User: How does a nanobody grip a surface where greasy side chains lie among arginines and a glutamate? The target is a bacterial WYL domain-containing protein.

Target: MDRDIRRAIANKRLIELLYESKRRVAEPHDYGIQKGAAKLLVYQVGGESSSRIPGWKHLDVAKIERLVVLDQAFRGSRGAAHRHHKSWDVLFARVE

Starting nanobody: EVQLVESGGGLVQAGGSLRLSCVASGIIDDMDYLAWYRQPPGNERDWVATIVGGATFYADSVKGRFTVSRDNAKNTLYLQMNSLEPEDTATYYCWDVDADIWGQGTLVTVSS

Predicted starting complex, target first:
Amino acid sequence: MDRDIRRAIANKRLIELLYESKRRVAEPHDYGIQKGAAKLLVYQVGGESSSRIPGWKHLDVAKIERLVVLDQAFRGSRGAAHRHHKSWDVLFARVE
Amino acid sequence: EVQLVESGGGLVQAGGSLRLSCVASGIIDDMDYLAWYRQPPGNERDWVATIVGGATFYADSVKGRFTVSRDNAKNTLYLQMNSLEPEDTATYYCWDVDADIWGQGTLVTVSS
């Protein structure tokens, strides 16, 4: 899973994942450690969620049940929205 | 800048069909990343479908009944809606996912 997340971010690929038993289609943006836990910041563009979509989701990587890197690409960073997610203890990858 | 205009909404009986159109203006060569959302009366906006590259993704509630297609020569995204049900009643919005631009919406009303 770690390798797939890093590749998806580096290559600007969409991901499909199962999180809290809900299928999600999202743009992976930031991947790293916050407060001792692996987190993945995504912009969810399709699928299901307990909160509104489209929008930013801050996922616990430990709760990702399945992740597939899609062949389809997105444009890259959504810019100013990254400024809302400012505190990483360790940043492994960030989309450009 | 991309502008999106939806059309094709209207009143239809349950079991019927409609085709919605979303016409894009501006530079669309990089616009292969589009979606349909809908907002039922008095409710929040729900995801319907996404087209990205050659791939399509559908909400479970519409899978098998709705089909997304695109005509690049006309800069148009389509939503073919078959076997319509009253719960499909909503304002339908086209969304350019990369540009983060929404259309104004087209109302679909499905009567029993």

Model: It has to cover the nonpolar patches while leaving the charges with partners or water. All structures here are model-generated, and the effects on binding are calculated from them, not measured. Numbering runs sequentially along each chain, with no antibody scheme. Each mutant changes the nanobody and is compared with the incumbent, the best design so far.

User: What does G53K do in CDR2?

Model: G53 has no consistent contact with the target. The mutant is predicted to bind worse and cannot be placed reliably. The loop may need glycine's flexibility, or lysine may be unwelcome on an arginine-rich surface.

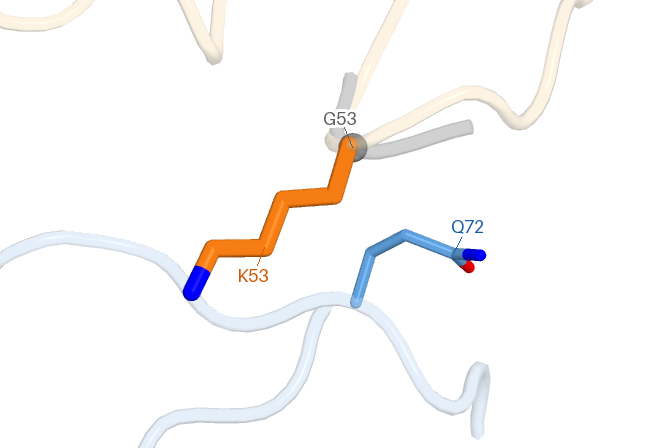
G53K near target Q72, with the old side chain gray, the new one orange and target residues blue. Throughout, dashed lines are the polar contacts of just the one model drawn; the text goes by what most predictions agree on, which may be fewer bonds.

User: And D100N, in CDR3?

Model: D100 only grazes target R78. The change is predicted to be tolerated, with no clear gain, so the incumbent stays. Asparagine grazes R78 too, though binder D60 loses its salt bridge to target R23. The charge at 100 seems dispensable.

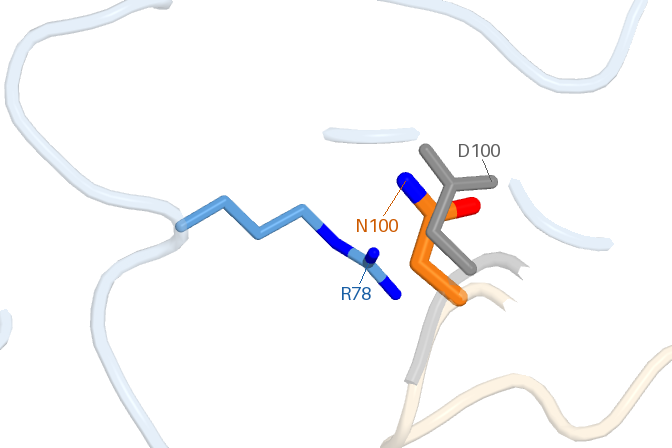
D100N with target R78.

User: What about V97D in the same loop?

Model: V97 rests against target V45, and its backbone hydrogen-bonds to target R78. Aspartate is expected to hurt. No dependable binding mode emerges, plausibly because a charge is costly to bury against valine.

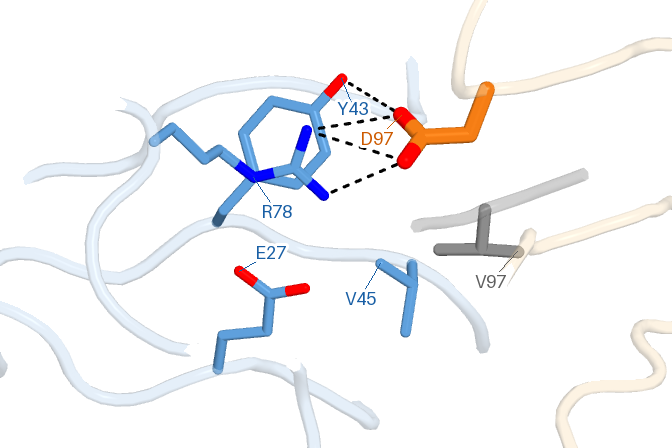
V97D with target E27, Y43, V45 and R78.

User: Back in CDR2, how does A55F fare?

Model: A55 lies against target Q72. Predicted affinity falls sharply, and the complex becomes uncertain. A phenyl ring may be too large for the spot.

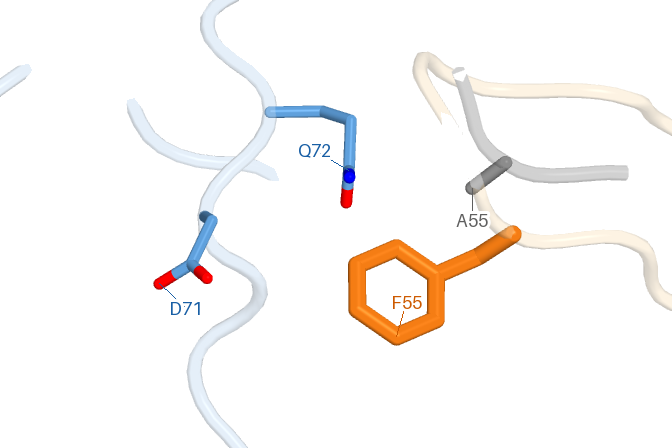
A55F with target D71 and Q72.

User: And A55Y?

Model: Replacing the same alanine beside Q72, tyrosine is predicted to bind more weakly. It leaves Q72 and only brushes target L70. Binder T50 gains a hydrogen bond to the target's V45 backbone, but the D60 salt bridge goes. Again, bulk is the likely problem.

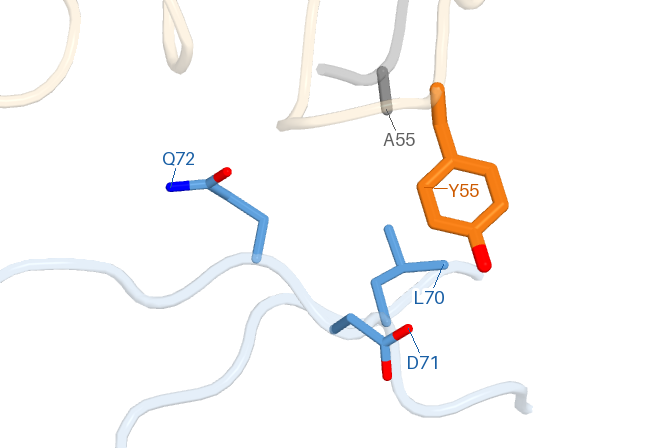
A55Y with target L70, D71 and Q72.

User: What about A55S?

Model: This adds a hydroxyl to the methyl touching Q72. It is predicted to be advantageous and becomes the incumbent. Serine makes no consistent contact itself, but the binder's G53 backbone now hydrogen-bonds to Q72, T50 bonds to the V45 backbone, and F57 moves from target L70 toward E16. The links from binder Y58 and D60 to target R23 are lost. A small polar residue may let the loop settle differently, though the contacts give no simple explanation.

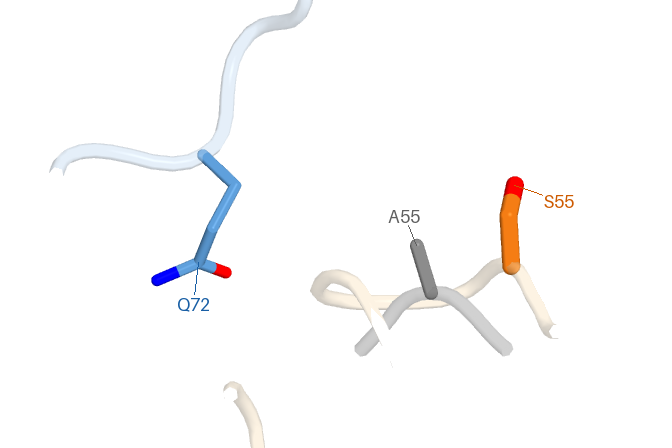
A55S with target Q72.

User: What happens with F57L, two residues along?

Model: F57 now touches target E16, R23 and V25. The mutant is predicted to bind more tightly and is carried forward. Leucine keeps only V25, while binder W47 reaches R23, the Y58 backbone regains its bond to R23, and S55 hydrogen-bonds to Q72. Although Y33 and W47 shed some other contacts, a smaller hydrophobic side chain may give its neighbors room to fit.

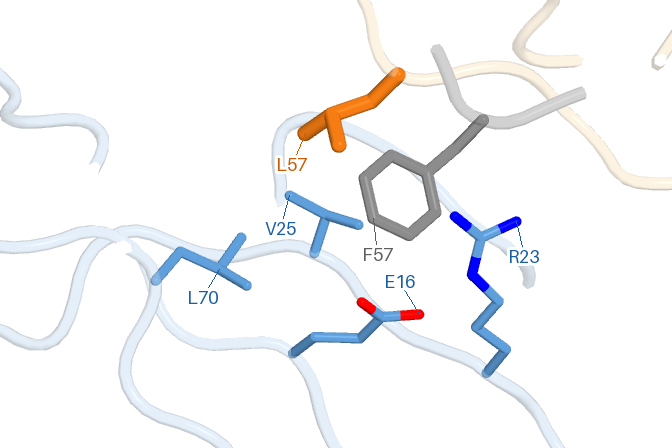
F57L with target E16, R23, V25 and L70.

User: How about D98Y in CDR3?

Model: In the incumbent, D98 lies along target R75 and forms a salt bridge with it. The change is predicted to be severely damaging. Tyrosine still touches R75 but cannot pair with its charge, which probably explains the loss.

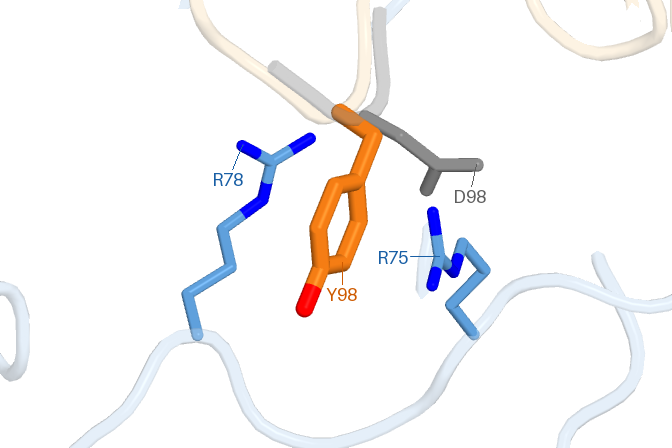
D98Y with target R75 and R78.

User: Turning to CDR1, what does Y33I do?

Model: Y33 hydrogen-bonds to target E27 and leans on target F74. With isoleucine, predicted affinity drops steeply and no trustworthy placement is found. It offers neither the ring nor the hydroxyl, and either could matter.

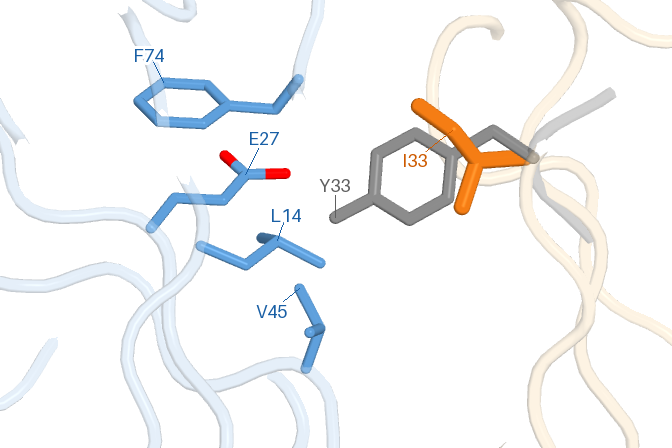
Y33I laid onto the incumbent's pose, with target L14, E27, V45 and F74.

User: And D100G?

Model: D100 now just skims target Y43. Glycine is expected to hurt. It makes no lasting contact, and amid several shifts the W47 contact with R23 and the S55 bond to Q72 disappear. Since asparagine is tolerated in the starting design, extra loop flexibility is a likelier cause than lost charge.

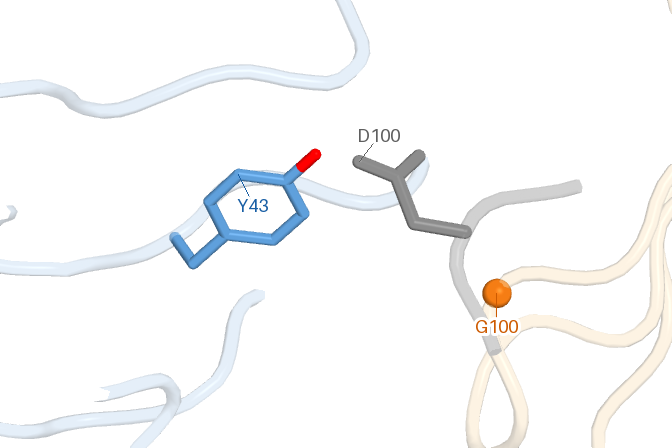
D100G with target Y43.

User: What about D100R?

Model: This reverses the charge at that same light contact with Y43. The mutant is predicted to bind far worse, and its position on the target is unresolved. A long cation may crowd the site or be repelled by target R78.

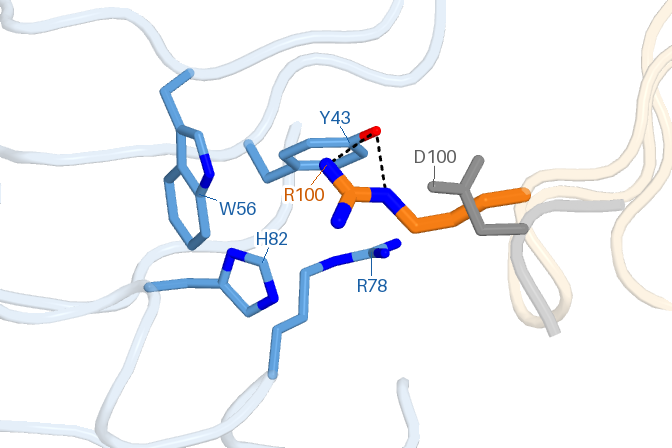
D100R with target Y43, W56, R78 and H82.

User: With leucine now at 57, how does S55Y do?

Model: S55 touches and hydrogen-bonds to target Q72. Tyrosine is predicted to be highly damaging. It finds no stable partner, and both W47 and D60 lose hold of target R23. As with the earlier rings here, size seems to be the obstacle.

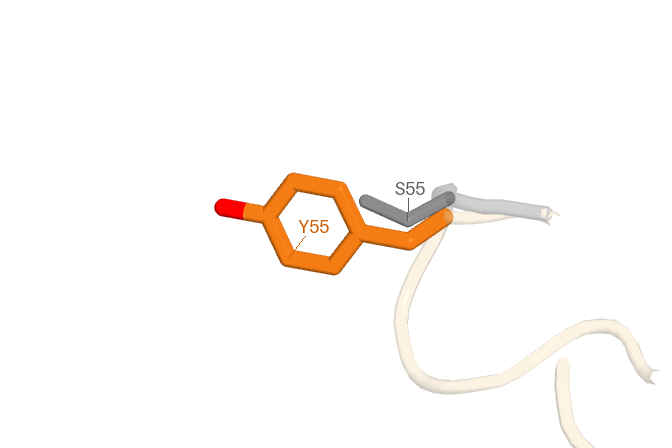
S55Y, with the old binder laid onto the new pose and no target residue near enough to draw.

User: And L57Q?

Model: L57 sits against target V25. Glutamine is expected to hurt badly, and the modelled arrangement becomes unreliable. Leucine and phenylalanine both give V25 a nonpolar partner, which an amide presumably cannot replace.

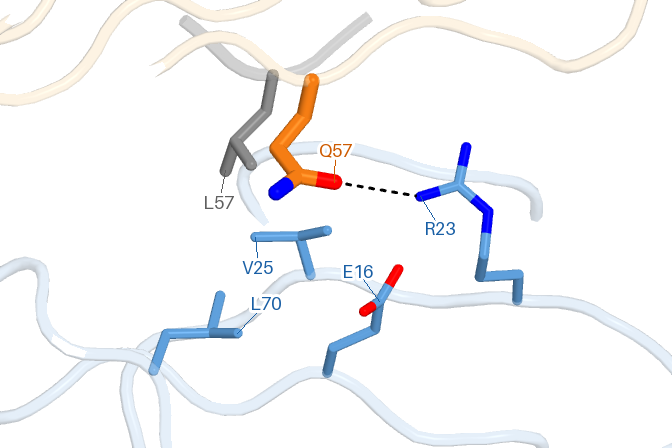
L57Q with target E16, R23, V25 and L70.

User: What does Y33V do?

Model: It replaces the tyrosine spanning target E27 and F74, and is predicted to bind much more weakly. Valine touches target L14 instead, the nanobody shifts, and binder V52 loses its own contact with L14. Valine looks too short to reach the old partners and cannot bond to E27.

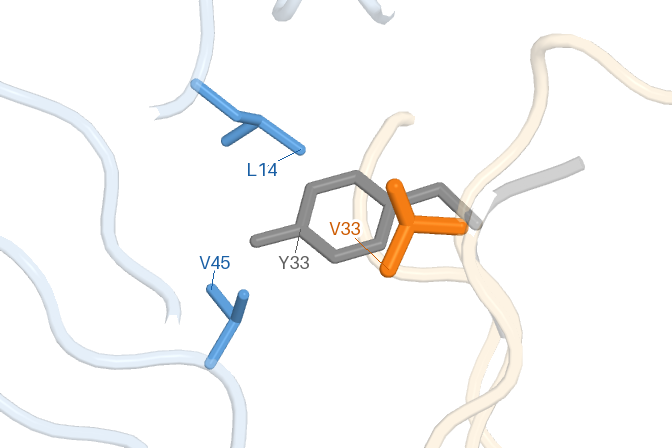
Y33V, with the old binder laid onto the new pose, near target L14 and V45.

User: And Y33F?

Model: This keeps the ring that meets F74 and removes the hydroxyl that bonds to E27. Predicted affinity falls a long way. Phenylalanine touches target L14, V45 and F74, but the E27 bond is gone, as is the S55 bond to Q72. Only the hydroxyl differs, so its hydrogen bond appears to be worth more than added nonpolar contact.

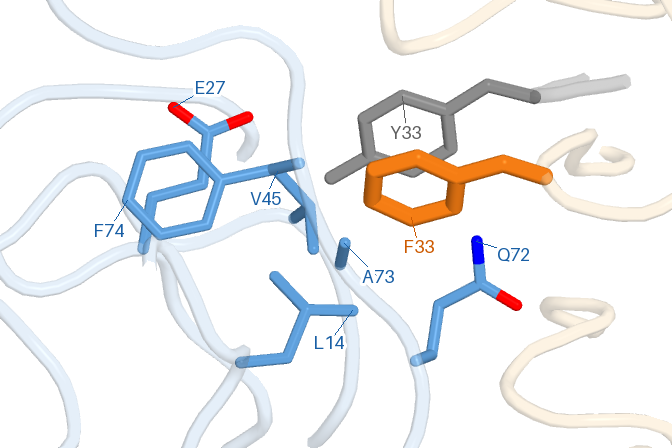
Y33F with target L14, E27, V45, Q72, A73 and F74.

User: What about Y33R?

Model: Arginine takes over from tyrosine between E27 and F74, and is predicted to bind far worse. It forms a salt bridge with E27 and touches target Q72 and F74, but brings a positive charge close to target R78. Pairing with E27 seems insufficient: the site probably prefers a neutral donor on a rigid ring.

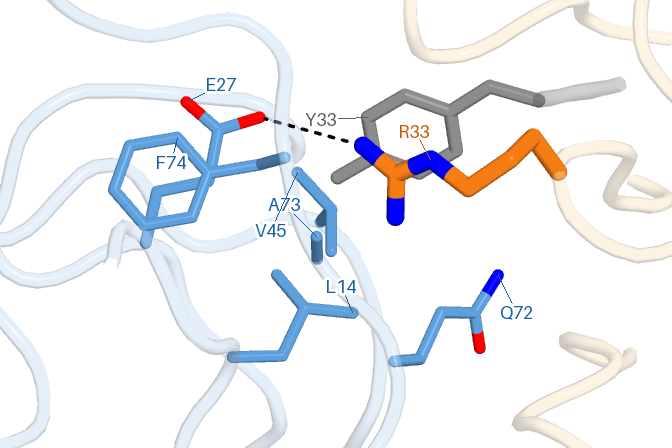
Y33R with target L14, E27, V45, Q72, A73 and F74.

User: How does V97Y fare?

Model: V97 still meets target V45, with its backbone bonded to R78. The change is predicted to be very damaging and leaves no credible docking. Together with the aspartate result, this suggests a snug space suited to a compact nonpolar residue.

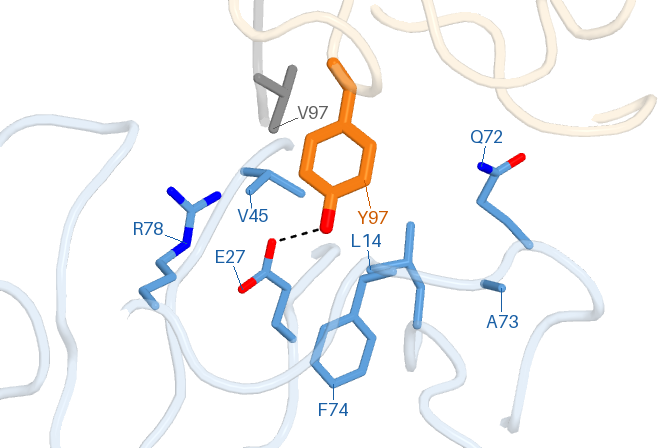
V97Y with target L14, E27, V45, Q72, A73, F74 and R78.

User: And Y58S, in CDR2?

Model: Y58 meets the target only through a backbone hydrogen bond to R23. Serine is expected to help, and this mutant becomes the incumbent. The backbone bond persists and nothing else changes at the interface, so the contacts do not explain the gain.

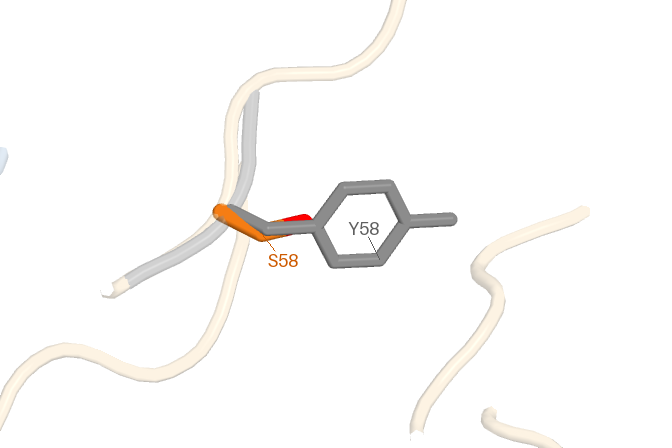
Y58S, with no target residue near enough to draw.

User: What does Y33R do alongside S58?

Model: Y33 still bonds to target E27 and touches F74. The mutant is again predicted to bind much more weakly. Arginine pairs with E27 and keeps F74 but sits near target R78, so the same repulsion may apply.

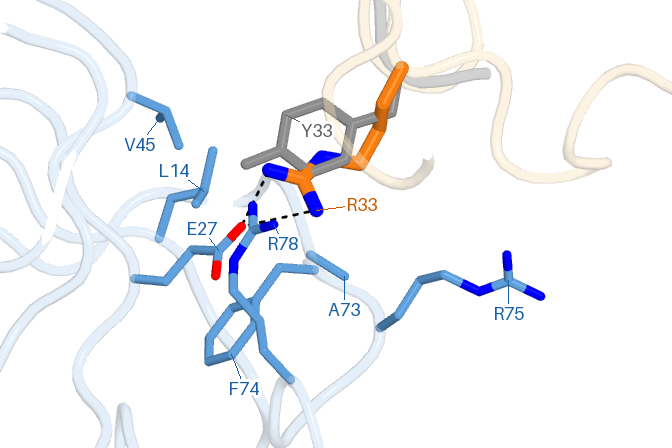
Y33R with target L14, E27, V45, A73, F74, R75 and R78.

User: Which design comes out best overall?

Model: The one carrying A55S, F57L and Y58S, all in CDR2. It is predicted to bind far better than the starting nanobody, and its interface is modelled with confidence.

Final nanobody: EVQLVESGGGLVQAGGSLRLSCVASGIIDDMDYLAWYRQPPGNERDWVATIVGGSTLSADSVKGRFTVSRDNAKNTLYLQMNSLEPEDTATYYCWDVDADIWGQGTLVTVSS

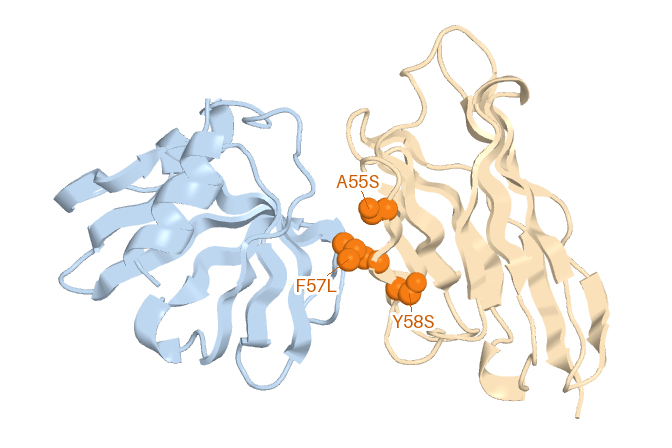
The final complex, with the target pale blue, the binder pale orange and the changed side chains as orange spheres.

User: So what does this target want from a binder?

Model: The predictions favor tyrosine at binder position 33, with its hydroxyl on target E27 and its ring against F74. They also favor compact, nonpolar V97 against target V45 and acidic D98 beside target R75. In CDR2 they prefer glycine over lysine at 53, serine at 55 near target Q72, and serine over tyrosine at 58, where the backbone holds target R23. Leucine does best at 57, although its contact with target V25 is not evident in the final model. Position 100 accepts aspartate or asparagine.

Other contacts are modelled but untested by any change. Binder Y37, W95 and W102 gather around target P54, with Y37 also bonding to the V45 backbone and W95 touching Y43 and V45. Binder W47 covers target R23, G46 and G47, and V52 meets L14 and Q72. Binder E44 and D60 form salt bridges with target R52 and R23, respectively.

The predictions argue against aromatic rings at 55, 97 and 98, glutamine at 57, aspartate at 97 and glycine at 100. They also disfavor positive charge near target R78 and every replacement tried for Y33.